# Substitutions in an antibody against a Cyclobacterium receiver domain

The target was a response regulator receiver domain-containing protein from Cyclobacterium.

Target sequence: MEKRIFDLGGKKLLIVDDDPVVRLLLKITLTSWKNTLFEVAADGAAALKRVATTGYDLILMDLQMPVLDGFETARAIRSGQVGISNQNIPIIAISADLSEGAKAKCLHLGIDEFLLKPLDTTTLYGSIQFQLGDRLRPGNLG

Starting antibody Fv, with heavy (HC) and light (LC) chains each numbered sequentially: VH: QITLKESGPTLVKPTQTLTLTCTFSGFPLNGRALQISWIRQPPGKALEWLASITRRDRVIYNPSLKSRLTVTKDTSKNQVVLTMTNMDPVDTATYYCARTTIFGFDYWGQGTLVTVSS VL: DIQMTQSPSSLSTSVGDRVTITCRASQDINKYLAWYQQKPGKAPKLLIYDASNLQSGVASRFSGSGSGTDFTFTISSLQPEDVATYFCQQGKNMPLTFGQGTKLEIK

A model of the two together, with the target as the first chain:
């Protein structure tokens, strides 16, 4: 096993991906991290329902999903549709393909970072830590 | 009250570099979450989106112009700066900065006409 | 790139008339369309977003409808202050693109 200790200090993540294999892999990975809470959703619609009722510190989100894709899900969050207090949650997009056009669309929609599948654990931790690191969610300040 | 204002030269010679400044005020959090776009309108023609600076100061460029454009933000001065290289008479237009939302451009500066001629 | 085509290019009608302007996208843009009003020498003003939602502070005589590729903008009863150029803008994909506009005049 990797000797490195990954620790998110009690932060809570939402993982949104329609692939049960990807969800299982991420569950195994995040369970090995210290002080790390997470929940899963199988599509964008389920993700929005969870965001509306639970405070998450960061969302890991696949872009291509049935029912409601990752672009539409990000748009709903950023518009305040699921609460003004959730409007600025950091979102990391996960994709098998990150064309320049897809990246531009994501940035326009307020997605904060992109990760290419398959996910590397060290890269995943670094990206999450960067998005959580020196930043406070606006709701924490007032 | 939210304000946006474009400033810079009104006359530029072909091949020169244009630098325009958008000065903003009245935005919460010192504009940290503010998204600003540069948009131009040639006389009598359609508007053309040039670039956006988005949350966390990432920049998106129109692919047709990306090699000529640079956008930077200086939050301490409340400014977003557009630089456009190798100006040509076809670049004659009114240049606007506008607040960008996922719904569209809901607040615009007054615009500045830039004429490119010898 | 998504091209936006407006019809008609110009229109001349009387005060009190119903005005209809259309906008067609070269690809499906869902409902992600905005309508703007631009008076001579002025910056555009956002009137309608997401095809049908009225921007705050905009008169109720303005409305929009449509989804996919075909969109309609309506002024229910034309007023003298509505003389302007109107144009649509798609927000589905980058680059963001605008229609060429419809110039509206009073007879």
């Amino acid at each position: 096993m990797e000797k490195r200790i990954f620790d998110l200090g009690g932060k809570k993540l939402l993982i949104v991906d329609d692939d049960p294999v990807v969800r299982l892999l991420l569950k195994i990975t995040l369970t090995s991290w210290k002080n790390t809470l997470f929940e899963v959703a199988a599509d964008g619609a389920a993700a929005l329902k969870r965001v509306a009722t639970t405070g998450y510190d960061l969302i890991l989100m696949d872009l291509q999903m049935p029912v409601l894709d990752g672009f539409e899900t990000a748009r709903a969050i950023r518009s305040g549709q699921v609460g003004i207090s959730n409007q600025n949650i950091p979102i990391i997009a996960i994709s098998a393909d990150l064309s320049e056009g897809a990246k531009a669309k994501c940035l326009h929609l307020g997605i904060d970072e992109f990760l290419l599948k398959p996910l590397d654990t060290t890269t995943l931790y670094g990206s999450i830590q960067f998005q959580l690191g020196d930043r406070l969610r606006p709701g924490n300040l007032g | 009250q939210i304000t946006l204002k474009e400033s810079g030269p009104t006359l530029v010679k072909p091949t020169q570099t244009l630098t325009l400044t958008c000065t903003f005020s009245g935005f919460p959090l010192n504009g940290r979450a503010l998204q600003i776009s540069w948009i131009r309108q040639p006389p009598g023609k359609a508007l053309e989106w040039l670039a956006s600076i988005t949350r966390r100061d990432r920049v998106i460029y129109n692919p047709s112009l990306k090699s000529r454009l640079t956008v930077t933000k200086d939050t301490s001065k409340n400014q977003v700066v557009l630089t456009m290289t190798n100006m040509d008479p076809v670049d004659t237009a009114t240049y606007y900065c506008a607040r960008t939302t996922i719904f569209g451009f809901d607040y615009w500066g007054q615009g500045t006409l830039v004429t490119v001629s010898s | 790139d998504i091209q936006m085509t407006q019809s008609p290019s110009s229109l001349s009608t009387s005060v009190g008339d119903r005005v209809t302007i259309t906008c067609r996208a070269s690809q499906d843009i869902n409902k992600y369309l905005a309508w703007y009003q631009q008076k001579p020498g002025k910056a555009p003003k956002l009137l309608i977003y997401d095809a049908s939602n009225l921007q705050s502070g905009v008169a109720s005589r303005f409305s929009g409808s449509g989804s996919g590729t075909d969109f309609t903008f309506t002024i229910s009863s034309l007023q003298p202050e509505d003389v302007a150029t109107y144009f649509c803008q798609q927000g589905k994909n980058m680059p963001l693109t605008f229609g060429q506009g419809t110039k509206l005049e009073i007879k």

All structures and binding effects described here were predicted by computation, and none was measured.

## Step 1: LC asparagine 93 to aspartate

Changing LC asparagine 93 to aspartate gave a better predicted binder than the starting design. In the third LC loop, Asn93 had hydrogen-bonded to the target's Lys105. Aspartate, similar in size but negatively charged, formed a salt bridge instead, which probably explains the gain, although HC Arg56 also picked up a salt bridge to target Asp134. This variant became the parent, the design on which later substitutions were made.

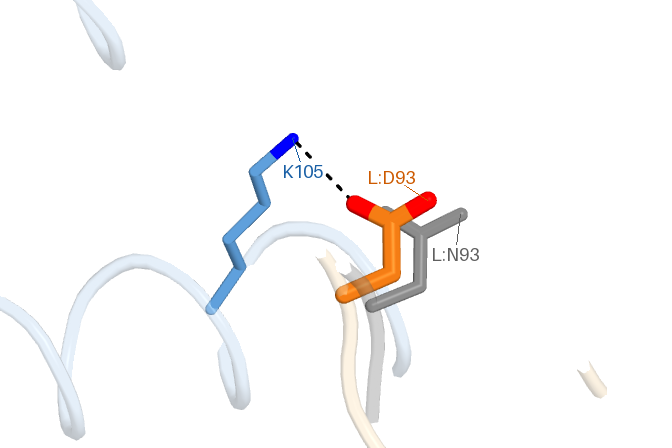
LC asparagine 93 to aspartate beside target Lys105, with the old side chain gray, the new one orange and the target's residues blue. These views use one predicted model apiece and draw its polar contacts as dashes; the discussion ignores those that don't recur across predictions.

## Step 2: HC alanine 33 to arginine

With HC alanine 33 changed to arginine, computed binding went down sharply. The small alanine in the first HC loop had rested against target Leu141, whereas the variant could not be placed reliably on the target. A long, charged side chain may not fit there.

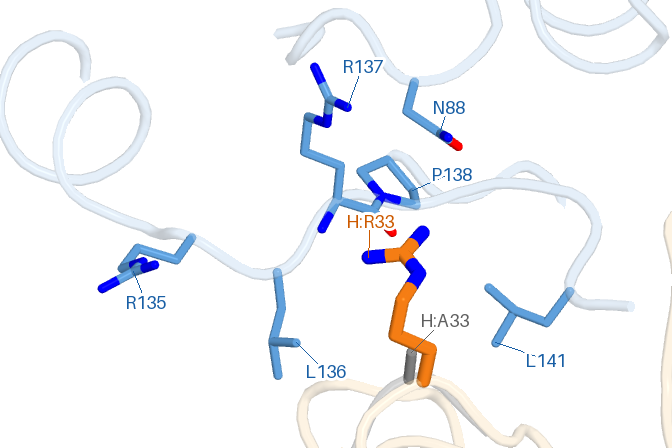
HC alanine 33 to arginine, overlaid on the parent's pose near target Asn88, Arg135, Arg137 and Leu141.

## Step 3: HC arginine 99 to glutamate and LC aspartate 93 to asparagine

Pairing HC arginine 99 to glutamate with LC aspartate 93 to asparagine produced a much poorer predicted binder. No dependable binding mode emerged. HC Arg99, in the third HC loop, had made no lasting target contact, while the LC reversion removed the charge facing target Lys105. Either substitution could have been responsible, and neither was kept.

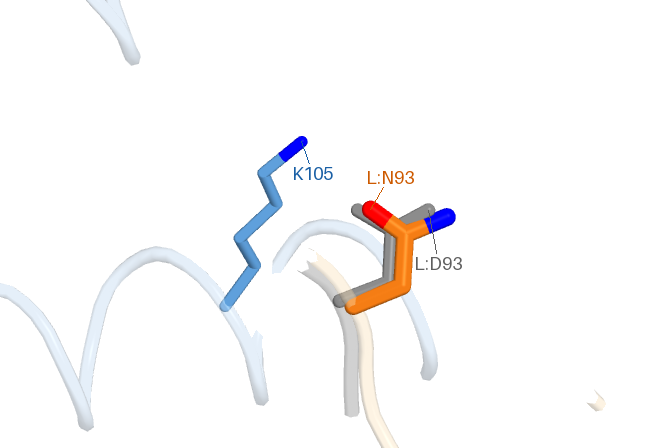
LC aspartate 93 to asparagine, overlaid on the parent's pose beside target Lys105.

## Step 4: LC asparagine 30 to leucine

The substitution of LC asparagine 30 to leucine was predicted to destabilize the complex greatly. Asn30, in the first LC loop, had hydrogen-bonded to target Glu72. Leucine merely lay against that residue, and the antibody shifted. Giving a carboxylate a greasy neighbor in place of a polar partner was probably unfavorable.

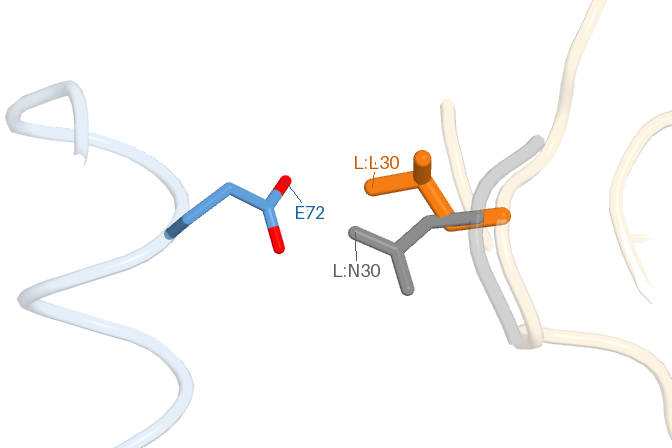
LC asparagine 30 to leucine beside target Glu72.

## Step 5: HC arginine 55 to valine and HC arginine 56 to lysine

A variant combining HC arginine 55 to valine and HC arginine 56 to lysine was predicted to bind more tightly. In the second HC loop, Arg55 had touched target Pro138 and hydrogen-bonded to the backbone of target Leu136, while valine made no persistent contact. HC Arg56 had formed salt bridges with target Asp112 and Asp134. Lysine kept the former and added a hydrogen bond to target Gln131.

Shedding a positive charge near an arginine-rich stretch of the target may have helped, but neither substitution was tested alone. Both entered the new parent.

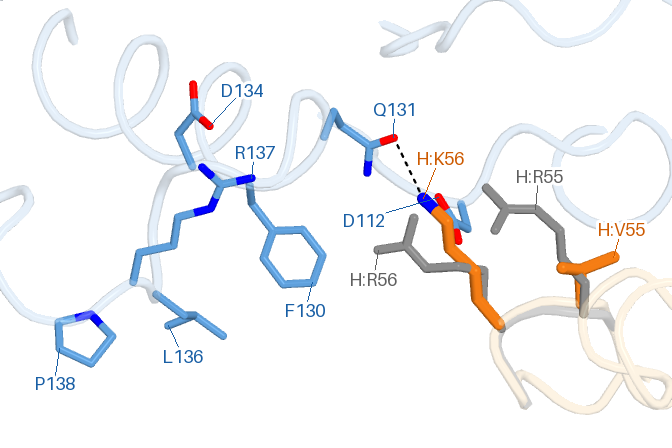
HC arginine 55 to valine and arginine 56 to lysine, with target Asp112, Gln131, Asp134, Leu136 and Pro138.

## Step 6: HC aspartate 57 to glycine

Changing HC aspartate 57 to glycine left computed binding about the same. Neither residue engaged the target consistently, so this side chain in the second HC loop seemed to contribute little. The parent kept its aspartate.

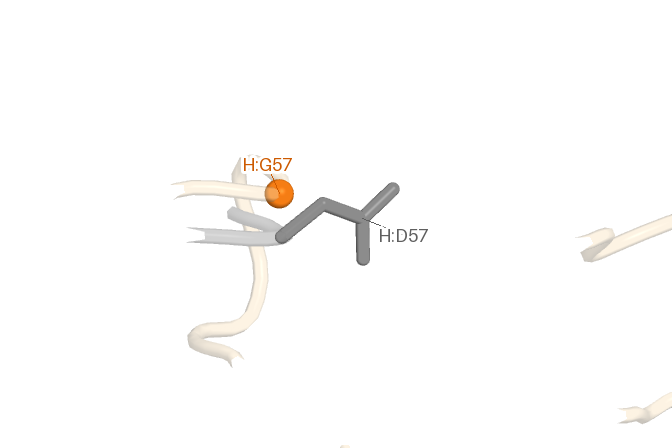
HC aspartate 57 to glycine, with no target residue near enough to draw.

## Step 7: LC aspartate 93 to asparagine

Made alone, the reversion of LC aspartate 93 to asparagine sent computed binding far down. Aspartate had nestled against target Lys105 in a salt bridge, and the neutral amide left no convincing model of the complex. This supported the inference from step 1 that the charge mattered, and aspartate stayed.

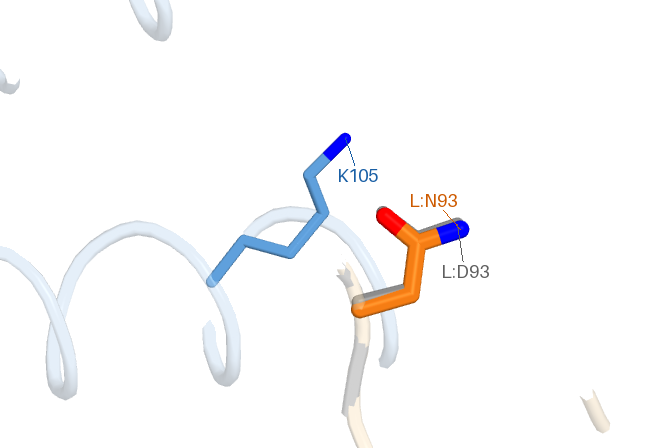
LC aspartate 93 to asparagine, superimposed on the parent's pose at target Lys105.

## Step 8: HC isoleucine 60 to leucine and LC methionine 94 to histidine

Together, HC isoleucine 60 to leucine and LC methionine 94 to histidine made a far poorer predicted binder. The original residues had shared a target helix, with HC Ile60 against its Ala104, Leu107 and His108, and LC Met94 against its Ala104, Lys105 and His108. The variant's placement was uncertain. Altered branching, a more polar ring, or both may have spoiled this hydrophobic fit.

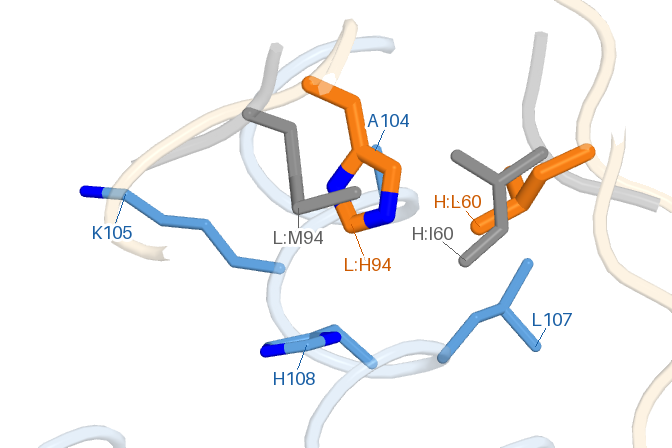
HC isoleucine 60 to leucine and LC methionine 94 to histidine, with target Ala104, Lys105, Leu107 and His108.

## Step 9: HC glutamine 35 to lysine

After the substitution of HC glutamine 35 to lysine, the antibody was predicted to bind about as tightly as the parent. Gln35, in the first HC loop, had only grazed target Leu107 and His108, whereas lysine hydrogen-bonded to the latter's backbone. The cost of partly burying a charge may have offset that bond. Glutamine was retained.

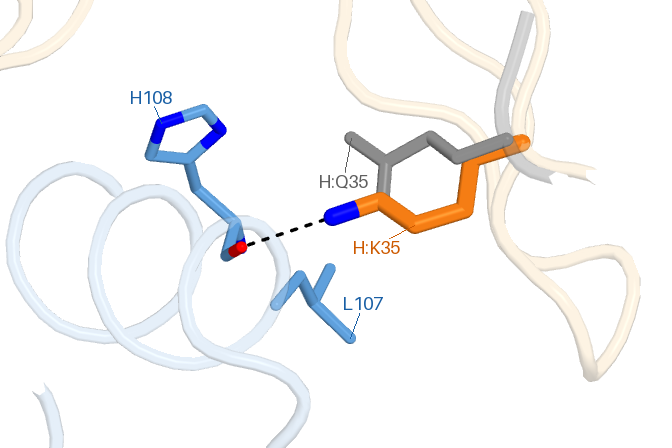
HC glutamine 35 to lysine beside target Leu107 and His108.

## Step 10: HC isoleucine 102 to serine

Computed binding fell steeply on changing HC isoleucine 102 to serine. From the third HC loop, isoleucine had packed against target Arg78, Ser79 and Leu109, with a backbone hydrogen bond to target Arg75. The variant docked differently, its serine meeting target Glu113, Ser127, Phe130 and Arg137. Serine was probably too small and polar to hold the original site.

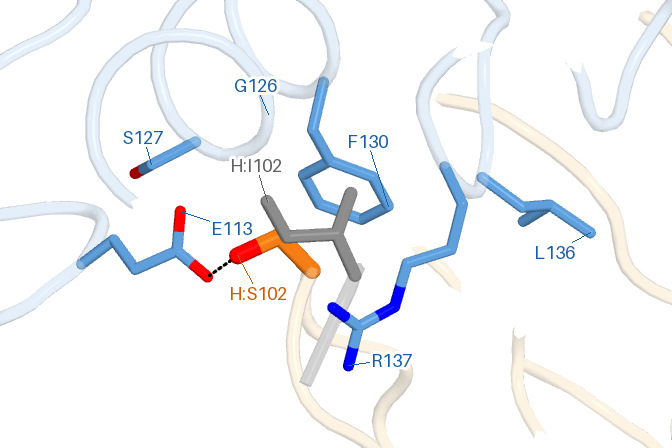
HC isoleucine 102 to serine, with the parent overlaid on the new pose near target Glu113, Ser127, Phe130 and Arg137.

## Step 11: HC isoleucine 102 to aspartate

Switching HC isoleucine 102 to aspartate was predicted to destabilize the complex severely. No trustworthy arrangement replaced the isoleucine's packing. Although target Arg75 and Arg78 might seem to invite an acid, the spot beside target Leu109 apparently needed a nonpolar surface more.

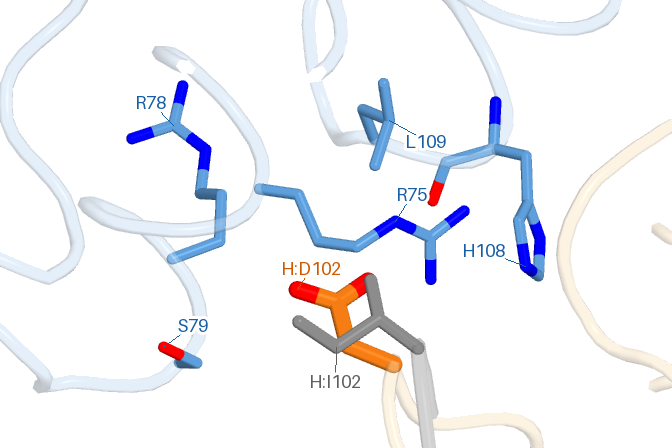
HC isoleucine 102 to aspartate, overlaid on the parent's pose among target Arg75, Arg78, Ser79 and Leu109.

## Step 12: HC isoleucine 102 to glutamate

The variant carrying HC isoleucine 102 to glutamate was predicted to bind much more weakly. The antibody shifted, and glutamate traded the isoleucine's contacts for a backbone hydrogen bond to target Arg137. Contacts with target Glu72, Lys105 and Asp112 were lost elsewhere. A longer reach evidently did not make an acid acceptable.

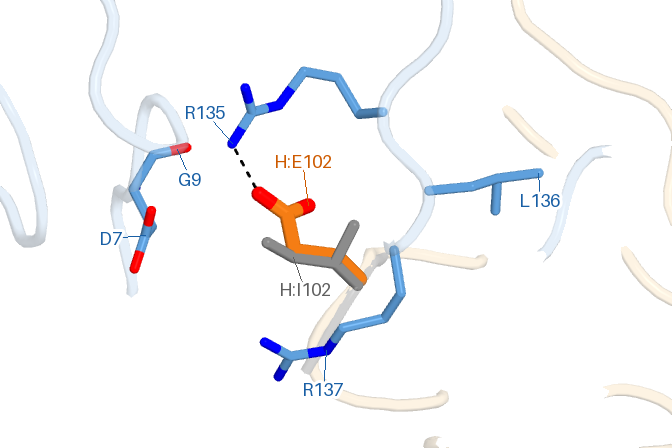
HC isoleucine 102 to glutamate, with the parent overlaid on the new pose near target Arg135, Leu136 and Arg137.

## Step 13: HC isoleucine 102 to tyrosine

Changing HC isoleucine 102 to tyrosine gave a poorer predicted binder, though the loss was smaller than with serine or the acids. In a different binding mode, the tyrosine lay against target Thr123, Gly126, Ser127, Phe130 and Pro138. Its ring offered nonpolar surface but may have been too bulky for the isoleucine's site.

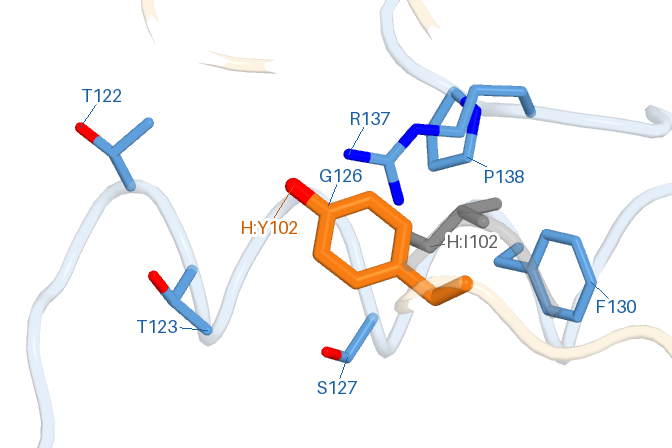
HC isoleucine 102 to tyrosine, with the parent overlaid on the new pose near target Thr123, Ser127, Phe130 and Pro138.

## Step 14: HC isoleucine 102 to arginine

With HC isoleucine 102 changed to arginine, computed binding dropped heavily. The model settled on no clear orientation. In the isoleucine's place, arginine would bring bulk and positive charge next to target Arg75 and Arg78, a likely mismatch. The parent kept isoleucine.

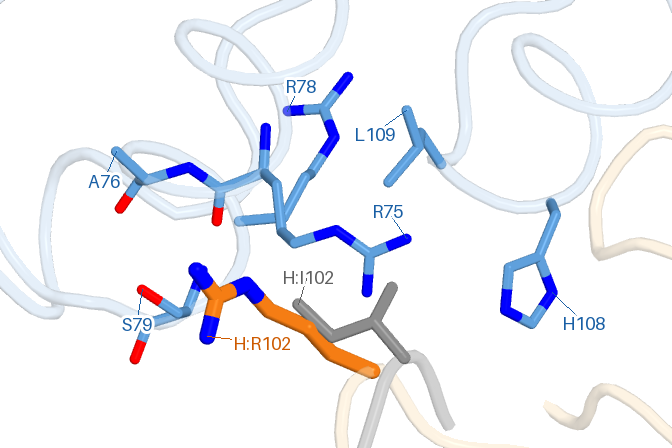
HC isoleucine 102 to arginine, overlaid on the parent's pose among target Arg75, Arg78, Ser79 and Leu109.

## Step 15: LC glycine 91 to aspartate

The substitution of LC glycine 91 to aspartate was predicted to stabilize the complex greatly. Gly91, in the third LC loop, had offered only a backbone hydrogen bond to target Arg75. Aspartate preserved it, added a salt bridge to the same arginine, and both touched and hydrogen-bonded to target His108.

Elsewhere, HC Arg32 reached target Asn88 and the like-charged Arg78, while HC Lys56 lost its bond to target Gln131. The gain probably came from one short acidic side chain engaging two target helices where glycine had no side chain to offer. This variant became the parent.

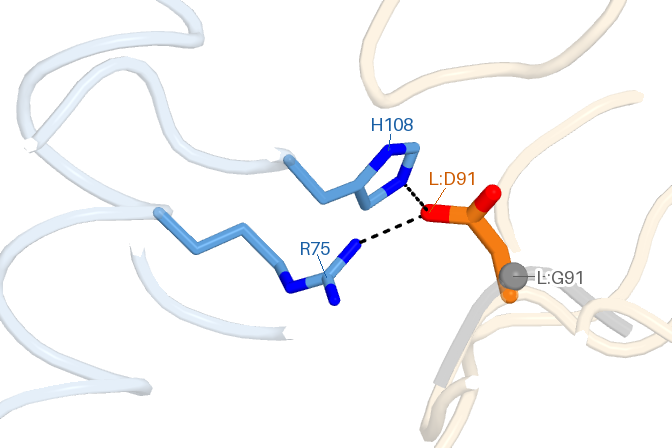
LC glycine 91 to aspartate with target Arg75 and His108.

## Step 16: HC proline 28 to alanine

Changing HC proline 28 to alanine yielded a comparable predicted binder. Neither residue in this part of the first HC loop held on to the target. Other contacts rearranged, with HC Arg32 gaining a salt bridge to target Asp134 and HC Ile102 losing touch with target Arg78, apparently to no net effect. Proline stayed.

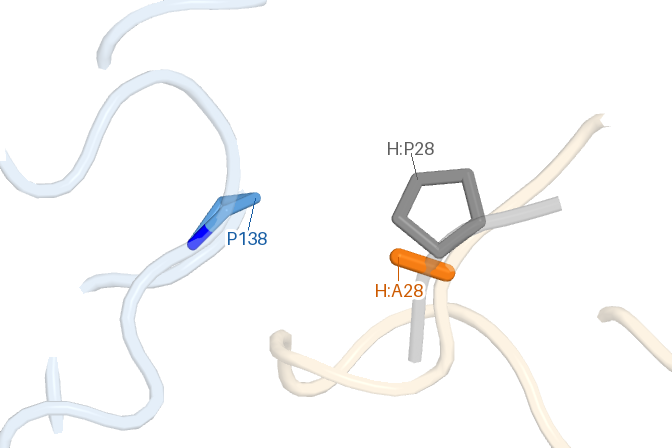
HC proline 28 to alanine, with target Pro138.

## Step 17: LC methionine 94 to glutamate

On changing LC methionine 94 to glutamate, the antibody was predicted to bind far more weakly. Methionine had covered target Ala104, Lys105 and His108, and the variant gave no reliable structure of the complex. Despite the nearby lysine, this position seemed to need nonpolar packing more than an opposite charge.

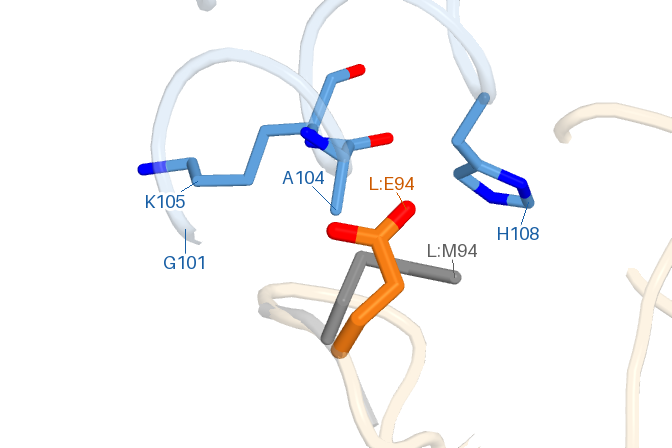
LC methionine 94 to glutamate, overlaid on the parent's pose near target Ala104, Lys105 and His108.

## The resulting design

The best design came from step 15 and was a far better predicted binder than the start. It carried HC arginine 55 to valine, HC arginine 56 to lysine, LC glycine 91 to aspartate and LC asparagine 93 to aspartate.

Final sequence: VH: QITLKESGPTLVKPTQTLTLTCTFSGFPLNGRALQISWIRQPPGKALEWLASITVKDRVIYNPSLKSRLTVTKDTSKNQVVLTMTNMDPVDTATYYCARTTIFGFDYWGQGTLVTVSS VL: DIQMTQSPSSLSTSVGDRVTITCRASQDINKYLAWYQQKPGKAPKLLIYDASNLQSGVASRFSGSGSGTDFTFTISSLQPEDVATYFCQQDKDMPLTFGQGTKLEIK

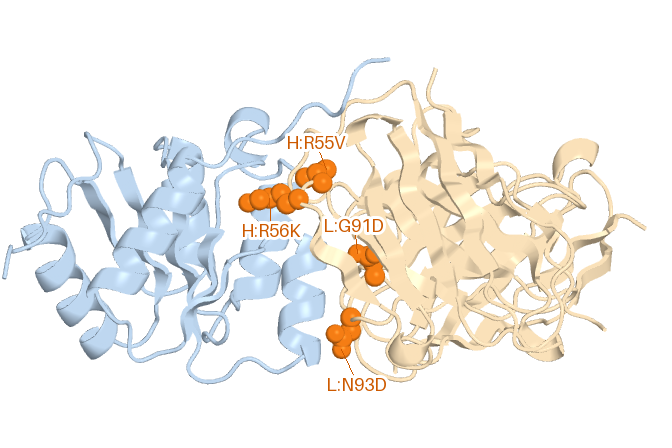
The whole final complex, with the target pale blue, the antibody pale orange and the side chains that differ from the start as orange spheres.

## What this target wants from a binder

The predictions favored short acidic side chains at LC 91, facing target Arg75 and His108, and at LC 93, facing target Lys105, although the final model showed only packing for that last pair. HC 56 supplied a positive charge to target Asp112 and Asp134, with lysine favored in combination with HC Val55. Target Glu72 appeared to prefer hydrogen-bonding partners, such as LC Tyr32 and, in earlier models, LC Asn30.

The predictions also favored keeping the nonpolar contacts: HC Ile102 against target Arg78, Ser79 and Leu109, and HC Ile60 and LC Met94 along the target helix from Ala104 to His108. HC Ile60 was never varied alone, so its requirements were less certain.

They argued against polar, charged or aromatic replacements at HC 102, arginine at HC 33, leucine at LC 30 and glutamate at LC 94. A nearby positive charge on the target was not enough to justify an acid. Acids improved computed binding where they built on an existing polar contact, and lowered it where they displaced hydrophobic packing.